# Reading a nanobody interface on a helix-turn-helix protein

The target is a helix-turn-helix domain-containing protein, and the sequence used here may be just one domain of it. Its site combines strands and loops, with hydrophobic side chains alongside polar and charged ones.

Target sequence: MIVKEPVLKNRIRKIPKSFSWIDHRLVRQRYIESCSHEQSALYLFLVCVADARGLSYYADKSIMKQLNMDMNTLRQARSGLIKNNLIAWQEPIYQVLSLEPRVIPRGSGQMMSLAEVLAGAAGGGR

Starting nanobody (VHH): QVQLQESGGGLVQAGGSLRLSCAASGSISDFYYVGWYRQAPGKQREFVAISFDGNTHYAGSVKGRFTISRDNAKNTVYLQMNSLEPEDTAVYYCNVLSESGNYWGQGTQVTVSA

Predicted complex (target, then binder):
Amino acid sequence: MIVKEPVLKNRIRKIPKSFSWIDHRLVRQRYIESCSHEQSALYLFLVCVADARGLSYYADKSIMKQLNMDMNTLRQARSGLIKNNLIAWQEPIYQVLSLEPRVIPRGSGQMMSLAEVLAGAAGGGR
Amino acid sequence: QVQLQESGGGLVQAGGSLRLSCAASGSISDFYYVGWYRQAPGKQREFVAISFDGNTHYAGSVKGRFTISRDNAKNTVYLQMNSLEPEDTAVYYCNVLSESGNYWGQGTQVTVSA
């Protein structure tokens, strides 16, 4: 059994009064594998600035400055996140979306489509 | 479930003013965001103005000339358009975002003649 020890015992973080959260399914269900580095950076930024409903407002220039992206890179990253169903955007409003149950192509050995999963959100036996 | 009806469009000479209204079937105090968008012939719909969380924001091309406002008692959103230019010619759409969905009006035509 491997026991994990903190590398710096005096630097263990605690949950602050104000924080954002990230769904573990981004990694565990392989959403992050569909994201470029720029898409992942944009997603993290949007999670950090969103309200409780996932909503935020940011002009392109502000995002470009804070993430050190040019306009073409921002457009591509935004489009990729929308295609992956991770955000919605209606200029200038962003929404970080709830993660939908992932439908993985049959070649990966995963179960049925979202339409075939009657209790996917309930988590029963899946 | 939210119905939106725009009014106040029409023909106006350059330099003139118009006030657009958008009547909502629900209470606008319950909306996360209200806004105005426009679409000129042959172009994509573009952002004009929004109001959310007590703040307002405007597209660069209309900033200083247009003002978005609300009247919660009348469930109506307004767009005051001053110093109109021919490039402001478009169909103007009211938009609201609520918990129940993202809703659009039918649009009202604004035409600015030289």

Numbering runs sequentially along each chain and follows no antibody scheme. Every verdict on binding comes from a computed assessment of a modelled structure, so neither is measured.

The target presents L55, S56, Y57, Q90 and I93 on strands, and R53, Y58, A59, E91 and P92 on loops. Each trial alters the parent sequence, meaning the best design so far.

## CDR1 and CDR3

Trial 1. What happens with Y33W in CDR1 and L97P in CDR3?

Prediction: The variant is less likely to bind, by the model. In the parent sequence, binder Y33 rests on target I93 and binder L97 on target L55. The variant has no reliable pose, so its contacts are unknown. Tryptophan's bulk or proline's backbone constraint could be responsible.

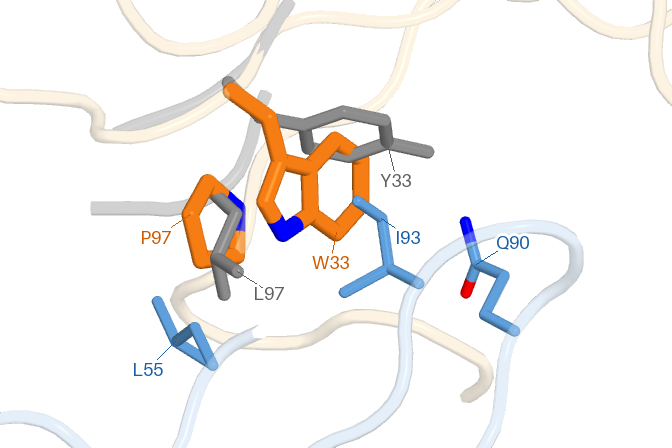
Y33W and L97P, with old side chains in gray, new ones in orange, and target L55, Q90 and I93 in blue. The close-ups each come from a single predicted structure, whose polar contacts are dashed; the text goes by what most predictions agree on, which may be fewer bonds.

Trial 2. What if Y33S is paired with N102Q in CDR3?

Prediction: The pair is strongly deleterious, and the model cannot place the binder with confidence. Serine removes the ring that meets target I93, while glutamine lengthens the amide side chain that hydrogen-bonds to target Q90. Either change might cost a contact.

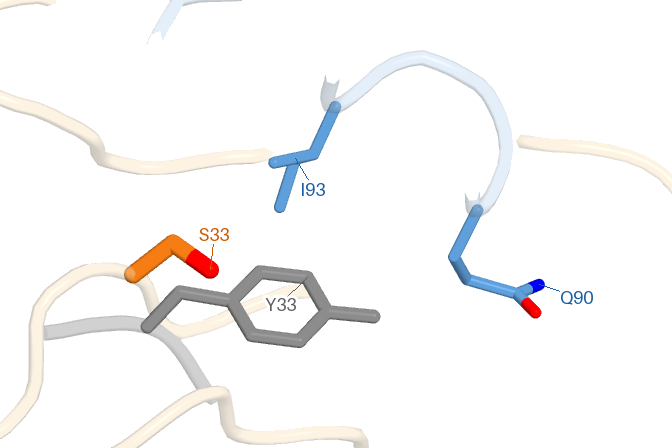
Y33S beside target Q90 and I93.

Trial 3. How do the CDR1 substitutions Y32R and Y33L fare?

Prediction: Together they are neutral, and the parent sequence stays. Binder Y32 lies against target R53 and L55. Its replacement loses L55 and forms a salt bridge with target D51, but sits against the like-charged R53, so gains and costs may cancel. Binder L33 keeps the contact with target I93, and binder E99 now meets target R53.

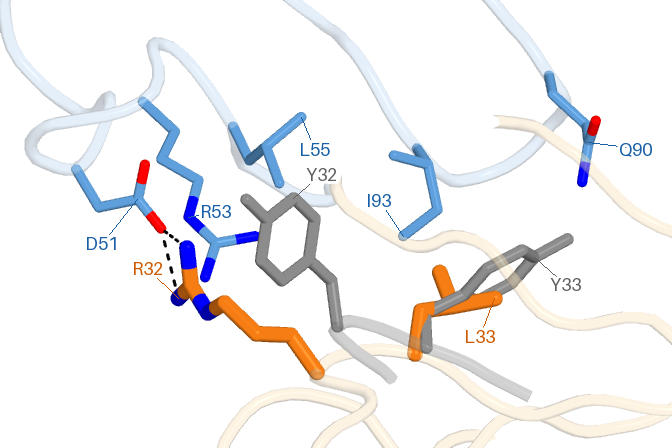
Y32R and Y33L among target D51, R53, L55, Q90 and I93.

## CDR2 and the contacts around target Q90

Trial 4. What follows from F52M, D53G and H57F, all in CDR2?

Prediction: This combination is beneficial and becomes the parent sequence. Binder F52 touches target Y57 and I93, whereas M52 lies along target L55, S56 and Y57. Binder F57 retains histidine's contacts with target Y57 and P92 and adds A59, so a less polar ring plausibly suits this patch. Binder position 53 makes no consistent contact before or after. No single substitution can take the credit.

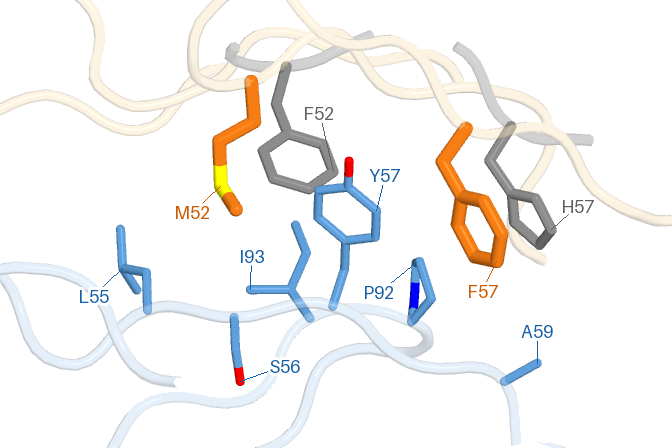
F52M and H57F with target L55, S56, Y57, A59, P92 and I93.

Trial 5. How does the design respond to M52I and F57Y in CDR2, with N102A in CDR3?

Prediction: Binding becomes much less likely, by the model, and no dependable pose emerges. Alanine cannot make the side-chain hydrogen bond from binder N102 to target Q90. Isoleucine also introduces branching beside the target strand, and tyrosine adds a hydroxyl to the ring that meets target P92, so the cause remains open.

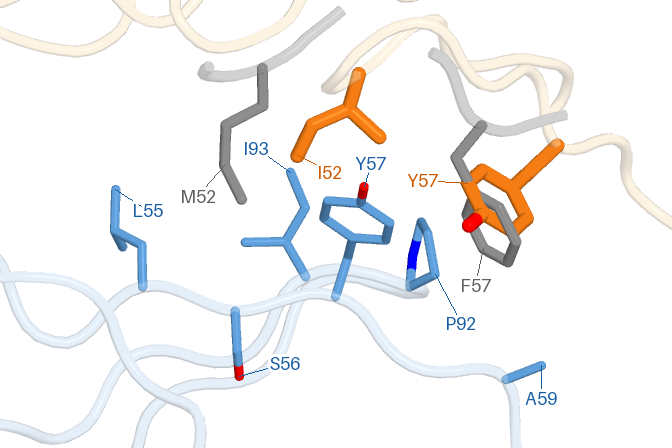
M52I and F57Y near target L55, S56, Y57, A59 and P92.

Trial 6. What about N95S and N102H in CDR3?

Prediction: These substitutions are strongly deleterious. Both binder asparagines hydrogen-bond to target Q90, and without them the binder's placement is uncertain. Serine and histidine can form hydrogen bonds too, which suggests that reach and geometry matter here as well as polarity.

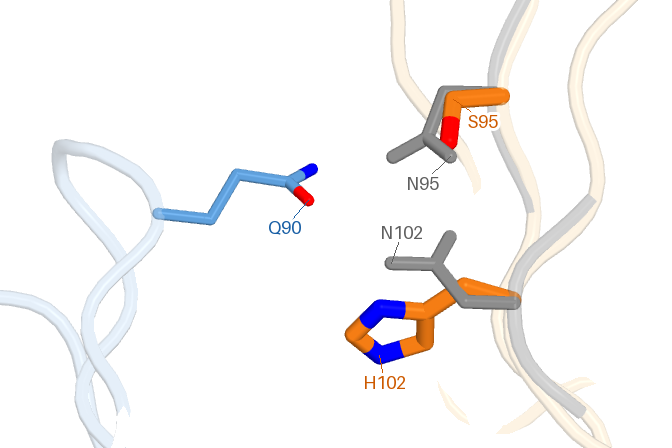
N95S and N102H around target Q90, with the variant overlaid on the parent's pose.

Trial 7. What do M52D and N55D do in CDR2?

Prediction: The design is more likely to bind, by the model, and both substitutions carry forward. Binder M52 lies along target L55, S56 and Y57, but D52 only grazes Y57, as binder position 55 does before and after. Meanwhile, binder Y33 gains packing against target L55 and Y57 and loses a hydrogen bond it makes to target Q90 in the parent. Its ring may take over surface vacated by methionine, although the aspartates' own contacts do not explain the gain.

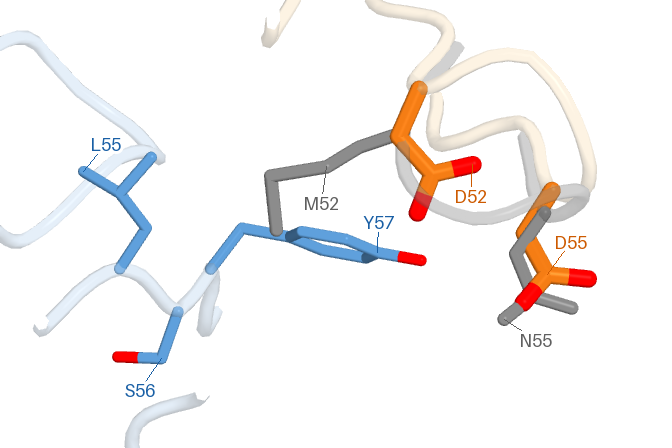
M52D and N55D beside target L55, S56 and Y57.

Trial 8. What is the effect of I50L alone in CDR2?

Prediction: It is beneficial, and L50 joins the parent sequence. Leucine touches the same target residues as isoleucine: Y57, P92 and I93. Elsewhere, binder Y32 gains a hydrogen bond to target R53, and binder D52 now packs against target Y57 and hydrogen-bonds to it. Moving the side-chain branch one carbon outward may let the surrounding interface settle more closely.

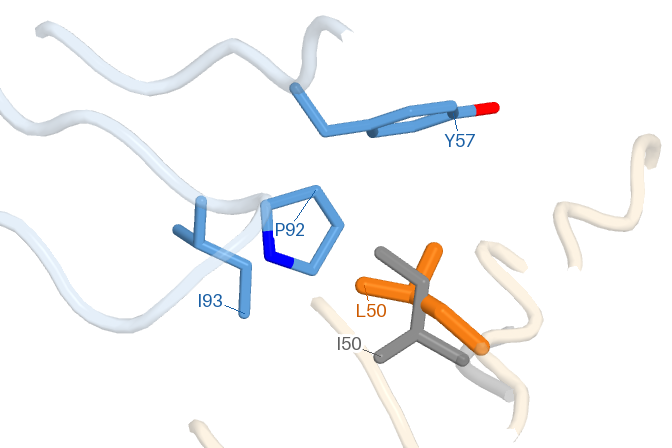
I50L against target Y57, P92 and I93.

Trial 9. How does Y32D in CDR1 combine with L50W in CDR2?

Prediction: The result is strongly deleterious. Binder D32 forms a salt bridge with target R53, replacing tyrosine's hydrogen bond to R53 and its packing against R53 and L55. Binder W50 keeps leucine's partners, binder D55 gains a hydrogen bond to target Y57, and binder E99 gains packing against target R53. Lost aromatic packing or crowding by tryptophan may outweigh these additions.

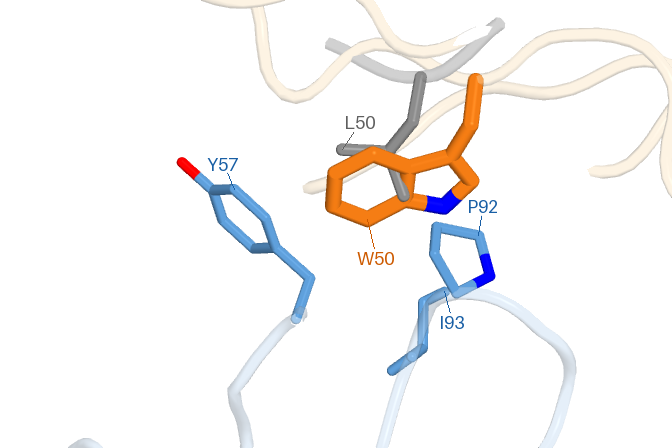
L50W with target Y57, P92 and I93.

Trial 10. What does N95T do by itself in CDR3?

Prediction: By the model, this variant is far less likely to bind. Binder N95 hydrogen-bonds to target Q90, and threonine yields no trustworthy pose. Its shorter, branched side chain probably cannot reproduce the amide's geometry. Here the loss traces to position 95 alone.

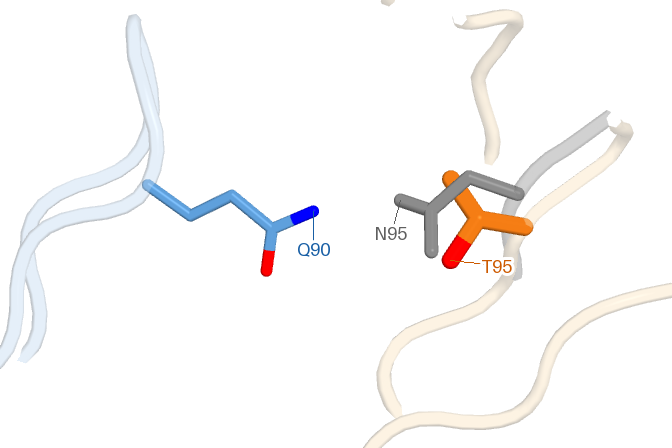
N95T next to target Q90.

## The surface around target R53, L55 and Y57

Trial 11. What happens when CDR1 takes Y32I and Y33R?

Prediction: The pair is strongly deleterious, leaving the pose unresolved. Isoleucine cannot supply binder Y32's hydrogen bond to target R53. Arginine would put a charge where binder Y33 covers target L55, Y57 and I93, a largely hydrophobic surface. Both are plausible costs.

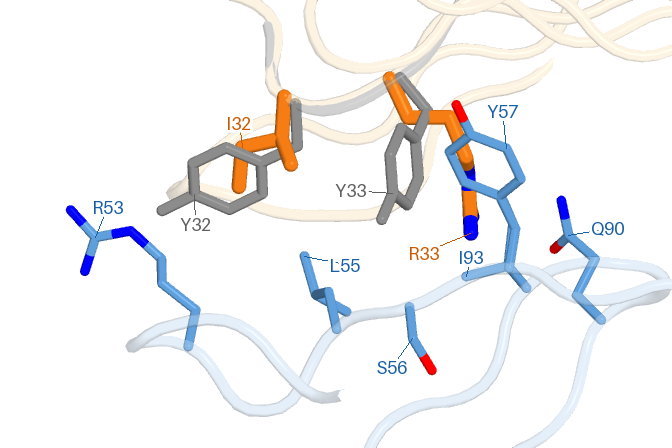
Y32I and Y33R overlaid on the parent's pose, near target R53, L55, Y57 and I93.

Trial 12. And F57W in CDR2 with N95L in CDR3?

Prediction: Binding is much less likely, by the model, with no clear placement of the binder. Leucine resembles asparagine in size but cannot hydrogen-bond to target Q90 through its side chain. Tryptophan enlarges the ring that meets target Y57, A59 and P92. Given trial 10, losing binder N95 could be enough, so this says little about W57.

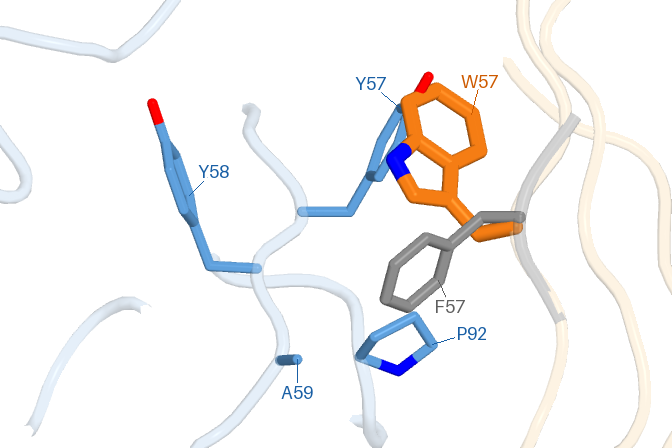
F57W overlaid on the parent's pose, with target Y57, Y58, A59 and P92.

Trial 13. How does F57Y fare on its own in CDR2?

Prediction: It is deleterious. Both rings contact target Y57, A59 and P92, so the contacts do not explain the difference. The added hydroxyl may lose favorable interactions with water without finding a partner on the target.

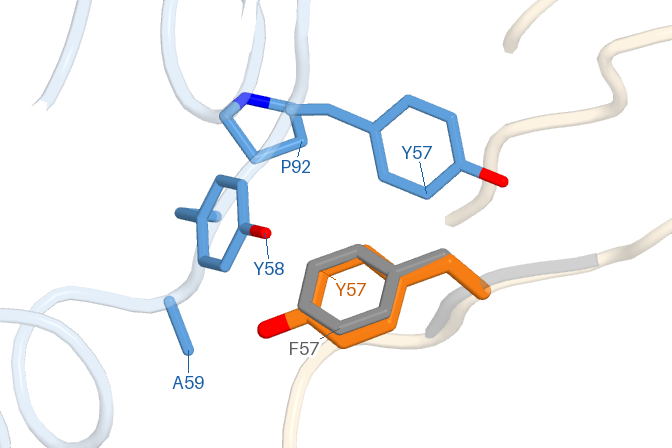
F57Y beside target Y57, Y58, A59 and P92.

Trial 14. What comes of Y33D in CDR1 with N95H and L97I in CDR3?

Prediction: The set is strongly deleterious, and the binder adopts a different pose. Binder position 33 trades packing against target L55, Y57 and I93 for a hydrogen bond to the backbone of target A59. Binder H95 loses the bond to target Q90 and finds no stable partner. Binder position 97 moves from target L55 and I93 to Y58. These new contacts probably reflect the loss of the original arrangement.

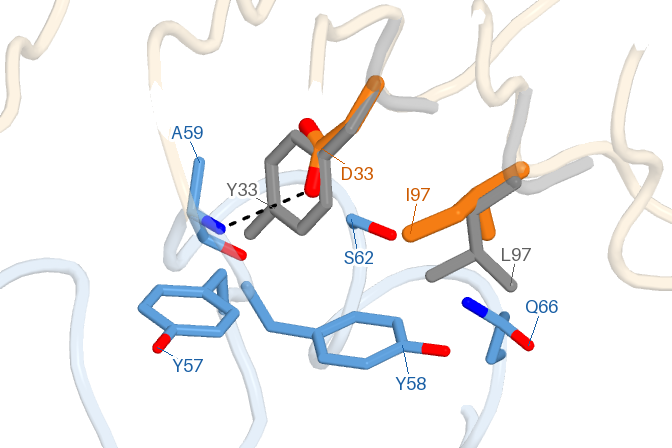
Y33D and L97I near target Y57, Y58, A59, S62 and Q66, with the parent overlaid on the new pose.

Trial 15. What does E99W change in CDR3?

Prediction: The model makes this design less likely to bind. In the parent sequence, binder E99 forms a salt bridge with target R53. Tryptophan makes no lasting contact, and binder L50 also loses its contact with target P92. Charge pairing appears more useful here than a large ring.

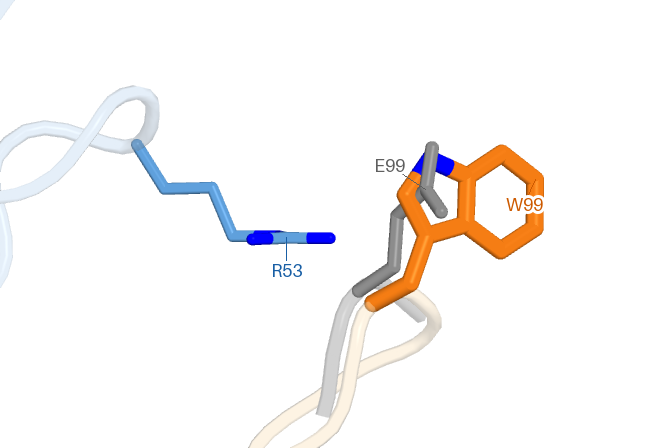
E99W with target R53.

Trial 16. What is the effect of Y33N alone in CDR1?

Prediction: It is strongly deleterious, and no reliable pose results. A small polar amide probably cannot cover target L55, Y57 and I93 as tyrosine does. Leucine's tolerance in trial 3, alongside Y32R and in an earlier parent, also fits a need for hydrophobic packing here.

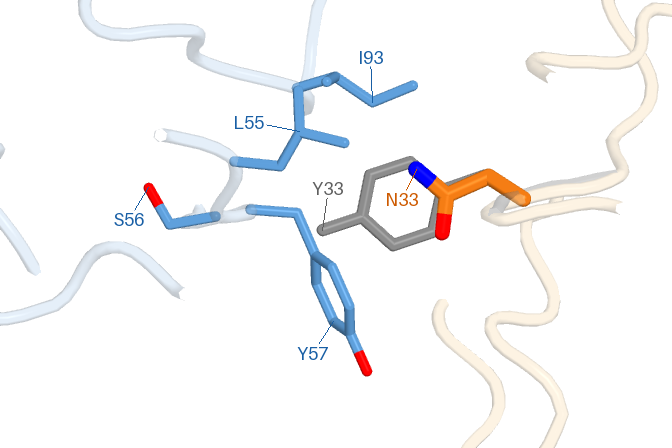
Y33N overlaid on the parent's pose, beside target L55, S56, Y57 and I93.

## The whole interface

The best design comes from trial 8 and carries I50L, F52D (by way of methionine), D53G, N55D and H57F, all in CDR2. By the model it is far more likely to bind than the starting nanobody, and its interface is predicted with moderate confidence.

Final sequence: QVQLQESGGGLVQAGGSLRLSCAASGSISDFYYVGWYRQAPGKQREFVALSDGGDTFYAGSVKGRFTISRDNAKNTVYLQMNSLEPEDTAVYYCNVLSESGNYWGQGTQVTVSA

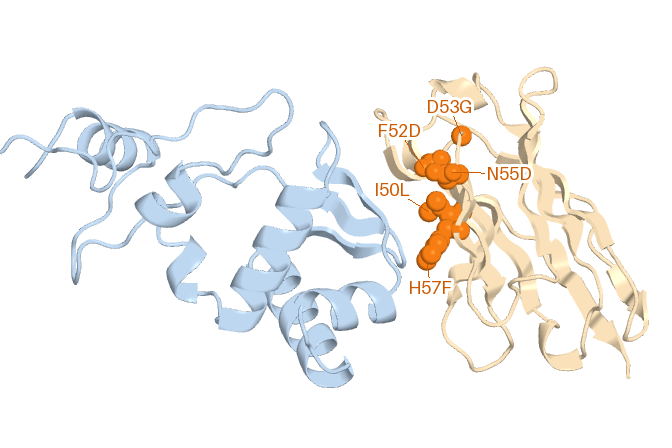
The final complex, with the target in pale blue, the binder in pale orange and side chains that differ from the start as orange spheres.

The predictions favor hydrophobic cover over target L55, Y57, P92 and I93, supplied by binder Y33, L50, F57 and L97. Single substitutions support tyrosine over asparagine at 33, leucine over isoleucine at 50, and phenylalanine over tyrosine at 57.

Around target Q90, they favor the amides of binder N95 and N102, although only N95 is tested alone. Binder framework residues Y37 and W104 also meet Q90, and F47 meets target E91 and P92, but none of these is varied. Target R53 pairs with an acid at binder 99 and a tyrosine at binder 32, while binder D52 offers a hydrogen-bond partner to target Y57.

The predictions argue against replacing binder N95, putting small polar or charged residues at 33, adding a hydroxyl at 57, or trading the charge at 99 for bulk. Tryptophan at 33, 50 or 57 also appears only in deleterious variants, though always alongside another substitution.